Student: The target is the Transposase zinc-ribbon domain-containing protein from Capnocytophaga, with this sequence: MKLFKGQSLLEFTERFKTDLDCEEYLASLKWEDGYCCRKCGHKKYQVRKDFSRTCNICGDTESPTAGTLFHRLKFGLRKAFFICFEMTTTTKGLSASQVARRYEISRQTAHYFMQKVREAMKSSESHKMNDSV

The starting antibody Fv is: VH: DVQLQESGPSLVKPSQTLSLTCSVTGDSVSKKAWSWIRKFPGNRLEYMGYVNKDGNTDYNPSLKSRISITRDTSKNQYYLDLNSVTTEDTATYYCANGMLEYWGQGTLVTVSA VL: DIVLTQSPATLSVTPGNSVSLSCRASQSIGNSLHWYQQKSHESPRLLIKYASTLESGIPSRFSGSGSGTDFTLSINSVETEDFGMYFCQQMYGDEVTFGGGTKLEIK

Predicted complex (target, then binder):
């Protein structure tokens, strides 16, 4: 979430043109300190087209979204990035109904995802932790 | 149900290439990583390297200039080539899956003039 | 890379007694430590994976414990078939490495 702060809408839109751009960005954050297989601990891997990492030894494939608030979204990742950008740029009064209409997702889906984003922002404020995980 | 079987010569002369075959049954060579390990006299185990499910390899740095691990997915086999051997390469050689759960019976290779 | 140091090098025990074998990693590896048994003229056999998970078909007298840098393999009531070499192994680091082994022998 911190990496969206101070970014203009134009810069954000240029940076995140596709779901795949978002996957690449998440992968760069998730593994900025190096890759370590979540199953066996091995540090060598192959990169997939969607920027997932496959462990060379055990074959486990981990997506950039796994273990993040973006895991198993019912809608496109780029939509999720835009929702996060709007919620973090201090625009007040953003409702689930507005998000649902703006991004063509159900109001229930918008509400659930926005709740997850709020919980993640609250946790970041109350803990002196690295936000990249 | 997964079985691995090493085959190849038991005696190799110094400076020659040691070539071994691992035949795999009950699993697909193309779907997993596969390893070579050796055990020296004196019970020291050395991991030699693997070929992963994409066909990419990783080798023990001490062997990197001399080792080649390859596979033939149509025969369900993978191979070890160790170039320029010396008597210090005398060992029992094992094939195993990448996670080292299933091992072959091992084959003793003696390097001697 | 990651060095695994096993101790003692040799352990003499009377069948029926219990023993513990030590493996120490040169840096933290979480639980990514595995234990193997190798009897004379046999290939290595996986006993314990991920520090404490007993492999299928391994007798319950074997158990593993530890995390981080210090790991222990325990054998309750050693049987005559348990004599042989024991190795720890890790694949957490850049390289897969084994410990130097502990020889378990009859006293």
């Amino acid at each position: 979430m911190k990496l969206f702060k101070g970014q203009s809408l134009l810069e954000f839109t240029e940076r995140f043109k596709t779901d795949l751009d978002c996957e690449e960005y998440l992968a760069s954050l998730k593994w900025e300190d190096g890759y370590c297989c979540r199953k066996c601990g091995h540090k060598k891997y192959q990169v997939r087209k969607d920027f997932s990492r496959t462990c060379n030894i055990c074959g486990d494939t981990e997506s950039p979204t796994a273990g993040t608030l973006f895991h198993r979204l019912k809608f496109g990742l780029r939509k999720a990035f835009f929702i996060c950008f709007e919620m973090t740029t201090t625009t007040k009064g953003l409702s689930a109904s507005q998000v649902a209409r703006r991004y063509e997702i159900s109001r229930q889906t918008a509400h659930y995802f926005m709740q997850k984003v709020r919980e993640a922002m609250k946790s970041s404020e109350s803990h002196k932790m690295n936000d990249s995980v | 149900d997964v079985q691995l079987q090493e085959s190849g010569p038991s005696l190799v002369k110094p400076s020659q290439t040691l070539s071994l075959t691992c035949s795999v049954t009950g699993d697909s060579v193309s779907k997993k990583a596969w390893s070579w390990i050796r055990k020296f006299p004196g019970n020291r185990l050395e991991y030699m390297g693997y070929v992963n499910k994409d066909g990419n390899t990783d080798y023990n740095p001490s062997l990197k200039s001399r080792i080649s691990i390859t596979r033939d997915t149509s025969k369900n086999q993978y191979y070890l080539d160790l170039n320029s051997v010396t008597t210090e390469d005398t060992a029992t050689y094992y094939c195993a899956n990448g996670m080292l759960e299933y091992w072959g019976q091992g084959t003793l290779v003696t390097v001697s003039a | 890379d990651i060095v695994l140091t096993q101790s003692p090098a040799t352990l003499s025990v009377t069948p029926g007694n219990s023993v513990s074998l030590s493996c120490r990693a040169s840096q933290s590896i979480g639980n990514s430590l595995h234990w193997y048994q190798q009897k004379s003229h046999e290939s290595p056999r996986l006993l314990i994976k991920y520090a404490s998970t007993l492999e299928s078909g391994i007798p319950s007298r074997f158990s593993g414990s530890g995390s981080g840098t210090d790991f222990t393999l325990s054998i309750n009531s050693v049987e005559t078939e348990d004599f042989g070499m024991y190795f720890c192994q890790q694949m957490y680091g850049d390289e897969v490495t084994f410990g130097g082994g502990t020889k378990l022998e009859i006293k």

Tutor: All structures and binding effects here are inferred by computation, not measured.

Student: Numbering sequentially along the heavy (H:) and light (L:) chains, which way does affinity move with H:Y50G?

Tutor: Sharply downward, the predictions say. H:Tyr50, in CDR-H2, hydrogen-bonds to the target's His42 and Asn56 and rests against Asn56 and Ile57. Glycine has no side chain to do either job, which probably explains why no reliable binding arrangement emerges.

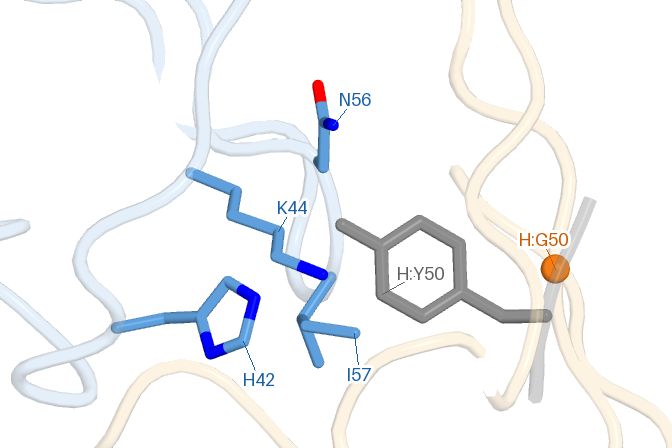
H:Y50G near the target's His42, Lys44, Asn56 and Ile57, with the old side chain gray, the new one orange and target residues blue. Only one of the repeated predictions is pictured each time, with dashes for its possible hydrogen bonds; a bond that most other predictions lack is treated as absent in the text.

Student: Could you help me understand how H:K53N affects recognition?

Tutor: Predicted recognition suffers. H:Lys53, in CDR-H2, lies near the target's Arg48, so removing its positive charge might seem helpful. Yet the asparagine variant has no dependable placement on the target, and the contacts don't explain why.

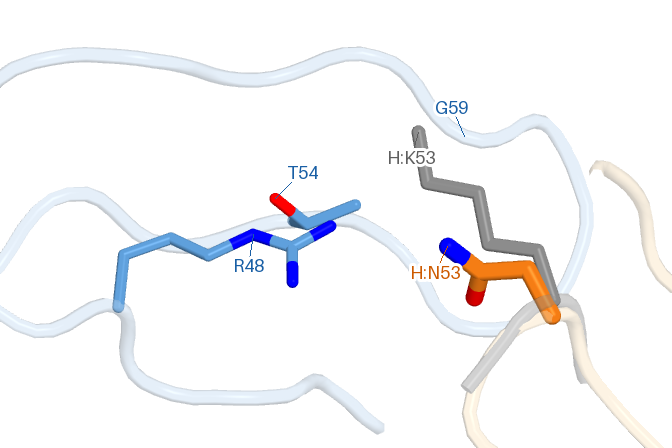
H:K53N with the target's Arg48, Thr54 and Gly59.

Student: Would L:M91Q be expected to raise or lower binding?

Tutor: Neither, most likely. L:Met91, in CDR-L3, touches the target's Cys40 and Ile57 and hydrogen-bonds to His42 through its backbone. Glutamine, similar in length but polar, gives up Cys40 while keeping Ile57 and some backbone bonding to His42. That apparently suffices, but with no gain, methionine stays.

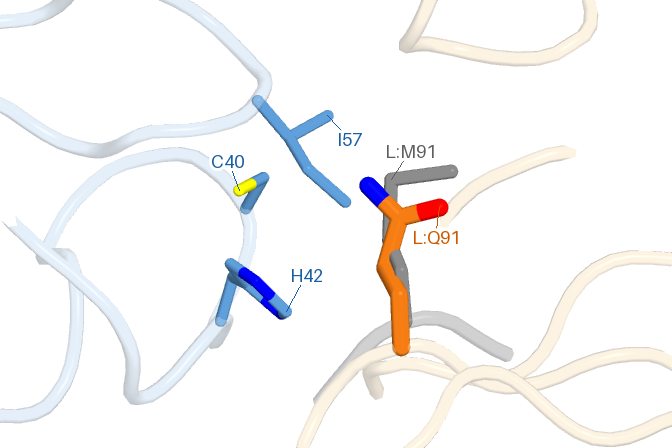
L:M91Q with the target's Cys40, His42 and Ile57.

Student: Where does L:Y92S take the affinity?

Tutor: Upward, in the model. L:Tyr92, in CDR-L3, lies against the target's Cys36, Gly41 and Lys43, whereas serine touches only Gly41. The bulky ring may fit awkwardly beside this loop, though the contacts alone don't account for the gain. This becomes the best design so far, and the next variants build on it.

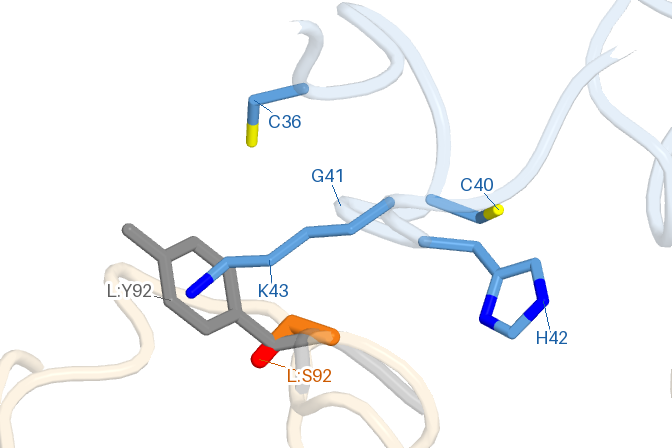
L:Y92S with the target's Cys36, Cys40, Gly41, His42 and Lys43.

Student: What does H:N56S do to recognition?

Tutor: It is predicted to suffer badly. H:Asn56, in CDR-H2, sits against the target's Gln46 and hydrogen-bonds to it. With serine, the complex cannot be modelled with confidence. Serine is polar too, but may be too short to replace an amide reaching this target strand.

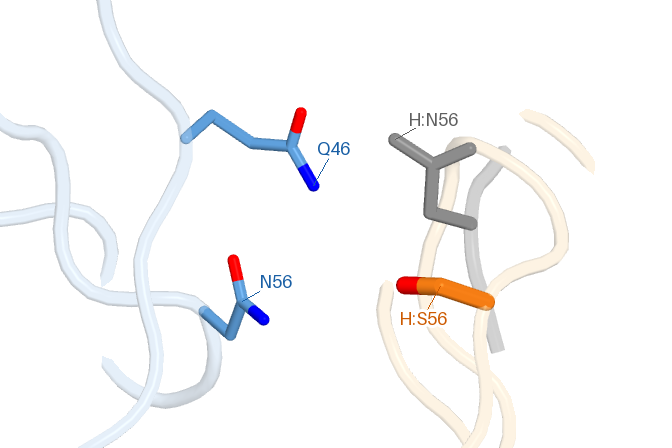
H:N56S with the target's Gln46 and Asn56.

Student: Against the best design so far, should H:N52D raise or lower binding?

Tutor: Most likely lower it, by a lot. H:Asn52, in CDR-H2, touches and hydrogen-bonds to the target's Asn56. Aspartate has nearly the same shape, yet yields no convincing complex. It adds a negative charge and lacks the amide's hydrogen-bond donor, and either could spoil the pairing.

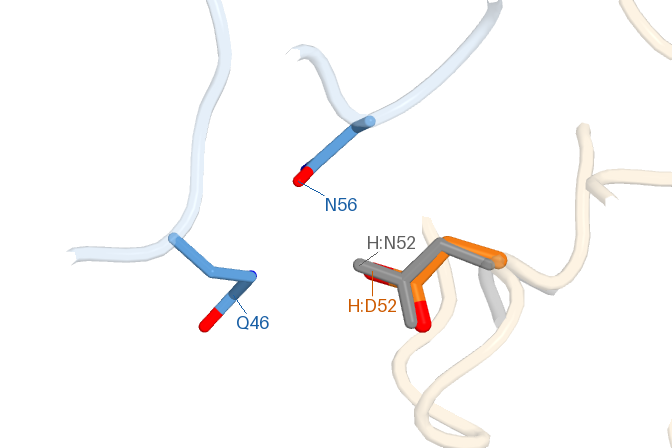
H:N52D with the target's Gln46 and Asn56.

Student: In which direction does affinity move with H:G98A?

Tutor: Nowhere; the computed affinity stays about level. H:Gly98, in CDR-H3, only grazes the target's Ile57, and alanine's methyl group settles against it. There seems to be room for this small nonpolar addition but no clear reward, so glycine remains.

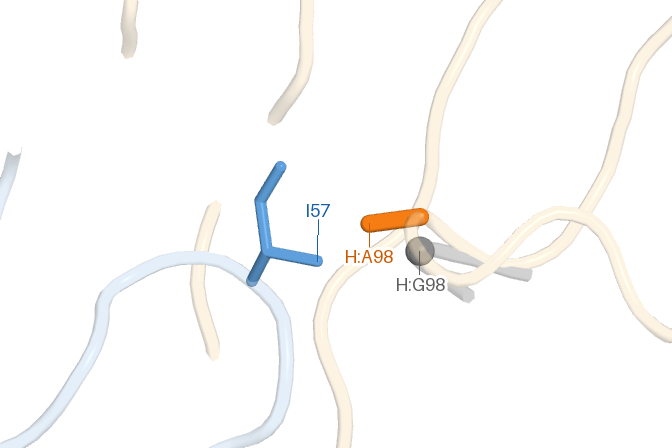
H:G98A with the target's Ile57.

Student: I wonder how well the binder recognises the target with L:D94P.

Tutor: Essentially as well as before, by prediction. L:Asp94, in CDR-L3, hydrogen-bonds to the target's Lys44 through its backbone, and proline preserves that link, suggesting the acidic side chain is dispensable. L:Ser92 also gains a backbone hydrogen bond to the target's Lys43, without evident benefit. The mutation is not kept.

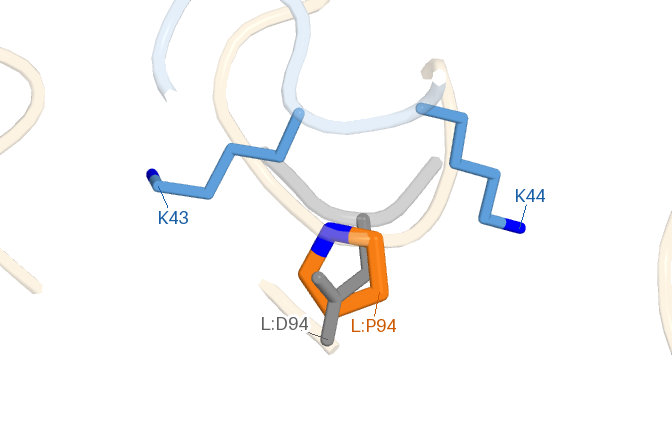
L:D94P with the target's Lys43 and Lys44.

Student: Would you expect stronger or weaker binding from H:A33R?

Tutor: Much weaker, most likely. H:Ala33, in CDR-H1, nestles against the target's Ile57, and the arginine variant finds no trustworthy fit. A long, charged side chain probably cannot be accommodated where a methyl group meets a hydrophobic residue.

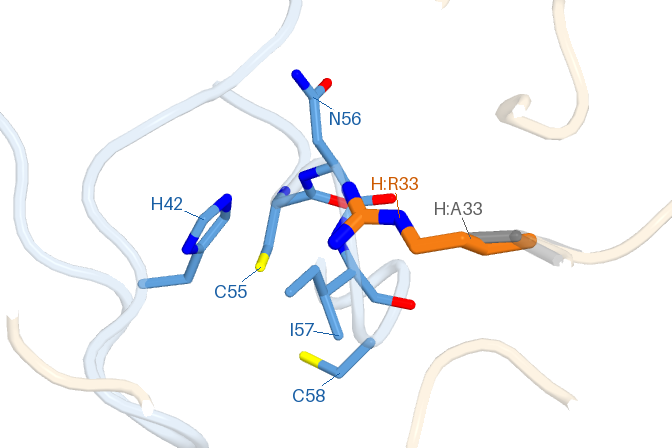
H:A33R, laid onto the earlier design's pose, with the target's His42, Cys55, Asn56, Ile57 and Cys58.

Student: Which way does H:D58G shift affinity?

Tutor: The predicted shift is steeply downward. H:Asp58, in CDR-H2, lies against the target's Lys44 and forms a salt bridge with it, while glycine makes no lasting contact. Other links go too: H:Tyr50 to the target's His42, H:Met99 to Ile57, and the L:Asp94 backbone to Lys44. New hydrogen bonds from L:Ser92 to the target's Gly41 backbone and from the L:Gly93 backbone to His42 don't compensate. The salt bridge may therefore hold the surrounding interface in register.

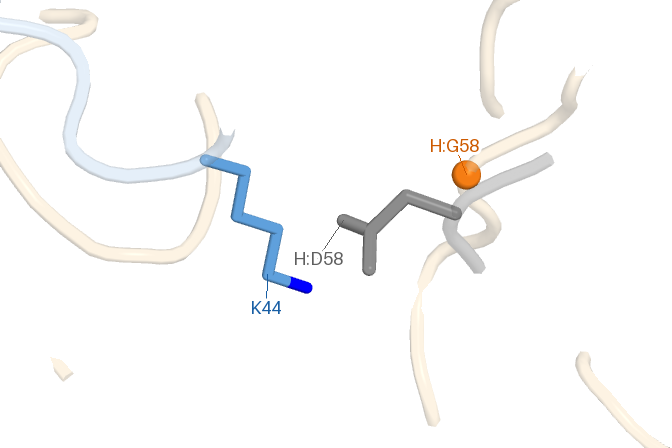
H:D58G with the target's Lys44.

Student: How does recognition fare with H:Y50Q?

Tutor: Far worse, according to the modelling. Glutamine could in principle form hydrogen bonds, as H:Tyr50 does with the target's His42 and Asn56, yet no reliable complex appears. Since glycine also fares badly, I infer that the site needs tyrosine's particular combination: a broad ring against the target's Asn56 and Ile57, and a well-placed hydroxyl.

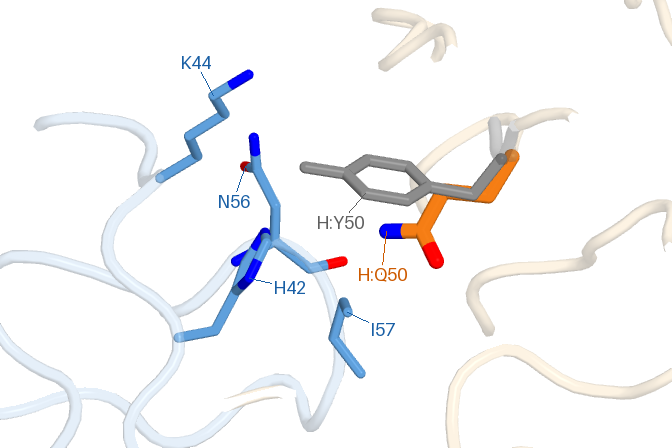
H:Y50Q, laid onto the earlier design's pose, with the target's His42, Lys44, Asn56 and Ile57.

Student: Is L:M91S likely to raise binding or lower it?

Tutor: Neither; it should leave binding about unchanged. Serine loses L:Met91's contact with the target's Ile57 but retains the backbone hydrogen bond to His42. Together with the glutamine variant, this suggests that the backbone matters more here than the side chain. Methionine again stays.

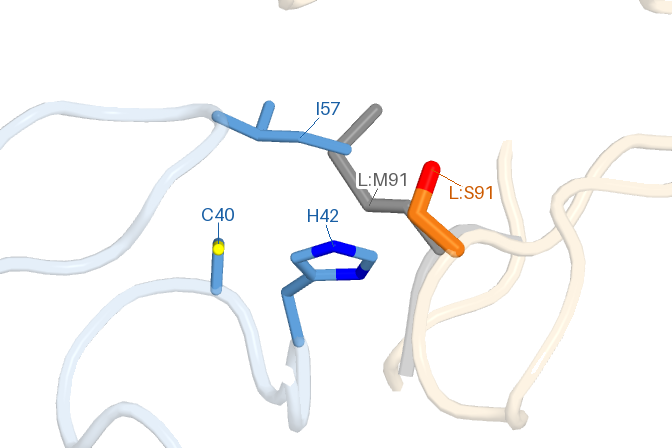
L:M91S with the target's Cys40, His42 and Ile57.

Student: What happens to affinity with H:N52L?

Tutor: It is computed to fall a long way. Leucine is roughly asparagine's size but cannot reproduce H:Asn52's side-chain hydrogen bond to the target's Asn56, and the variant has no credible docking arrangement. With both acidic and hydrophobic replacements faring so poorly, the neutral amide looks important.

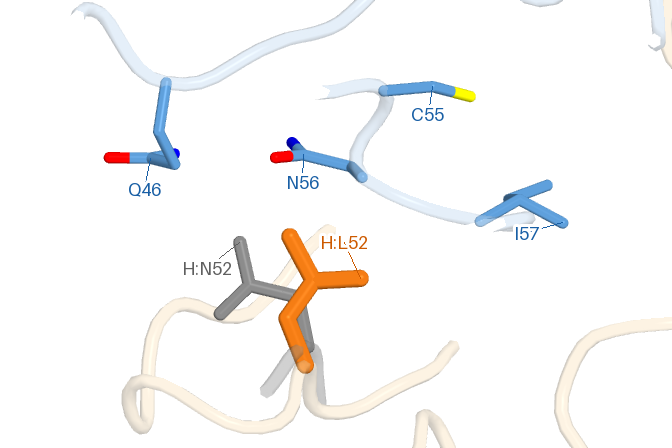
H:N52L, laid onto the earlier design's pose, with the target's Gln46, Cys55, Asn56 and Ile57.

Student: Can you explain the effect of L:S32F on recognition?

Tutor: Predicted recognition improves. L:Ser32, in CDR-L1, hydrogen-bonds to the backbone of the target's Cys40. Phenylalanine gives up that bond and lies against Cys40 and Gly41, while L:Ser92 loses its contact with Gly41. Glycine leaves the backbone exposed, so a flat ring may cover this loop well enough to outweigh both losses. This mutation is kept.

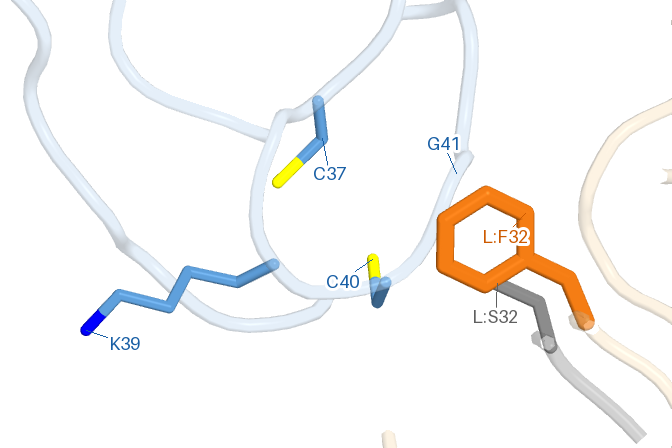
L:S32F with the target's Cys37, Lys39, Cys40 and Gly41.

Student: Which design is best overall?

Tutor: The one carrying L:Y92S/S32F. It is predicted to bind far better than the start, though its modelled interface is only moderately certain.

Its sequence is: VH: DVQLQESGPSLVKPSQTLSLTCSVTGDSVSKKAWSWIRKFPGNRLEYMGYVNKDGNTDYNPSLKSRISITRDTSKNQYYLDLNSVTTEDTATYYCANGMLEYWGQGTLVTVSA VL: DIVLTQSPATLSVTPGNSVSLSCRASQSIGNFLHWYQQKSHESPRLLIKYASTLESGIPSRFSGSGSGTDFTLSINSVETEDFGMYFCQQMSGDEVTFGGGTKLEIK

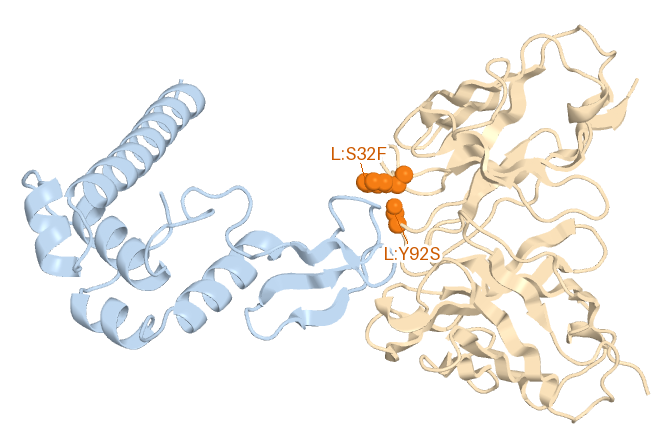
The whole final complex, with the target pale blue, the binder pale orange and the side chains that differ from the start as orange spheres.

Student: So what does this target want from a binder?

Tutor: The predictions favor preserving CDR-H2: tyrosine at H:50 against the target's His42, Asn56 and Ile57, neutral amides at H:52 and H:56 for its Asn56 and Gln46, and an acidic side chain at H:58 for its Lys44. They also prefer lysine to asparagine at H:53, for unclear reasons, and small alanine at H:33 beside the target's Ile57.

Along the target's Cys40 and Gly41 loop, they favor an aromatic ring at L:32 and a small residue at L:92. L:91 and L:94 seem to work mainly through their backbones and tolerate the substitutions tried, and H:98 accepts alanine.

The final model also has H:Asp54 salt-bridged to the target's Arg48, H:Met99 against its Cys40, Ile57 and Cys58, and L:Tyr50 hydrogen-bonded to its Lys39 backbone, but no variant tests these positions.

The predictions argue against charged bulk at H:33, stripping the ring from H:50 or the acid from H:58, and swapping the CDR-H2 amides for shorter, acidic or hydrophobic side chains.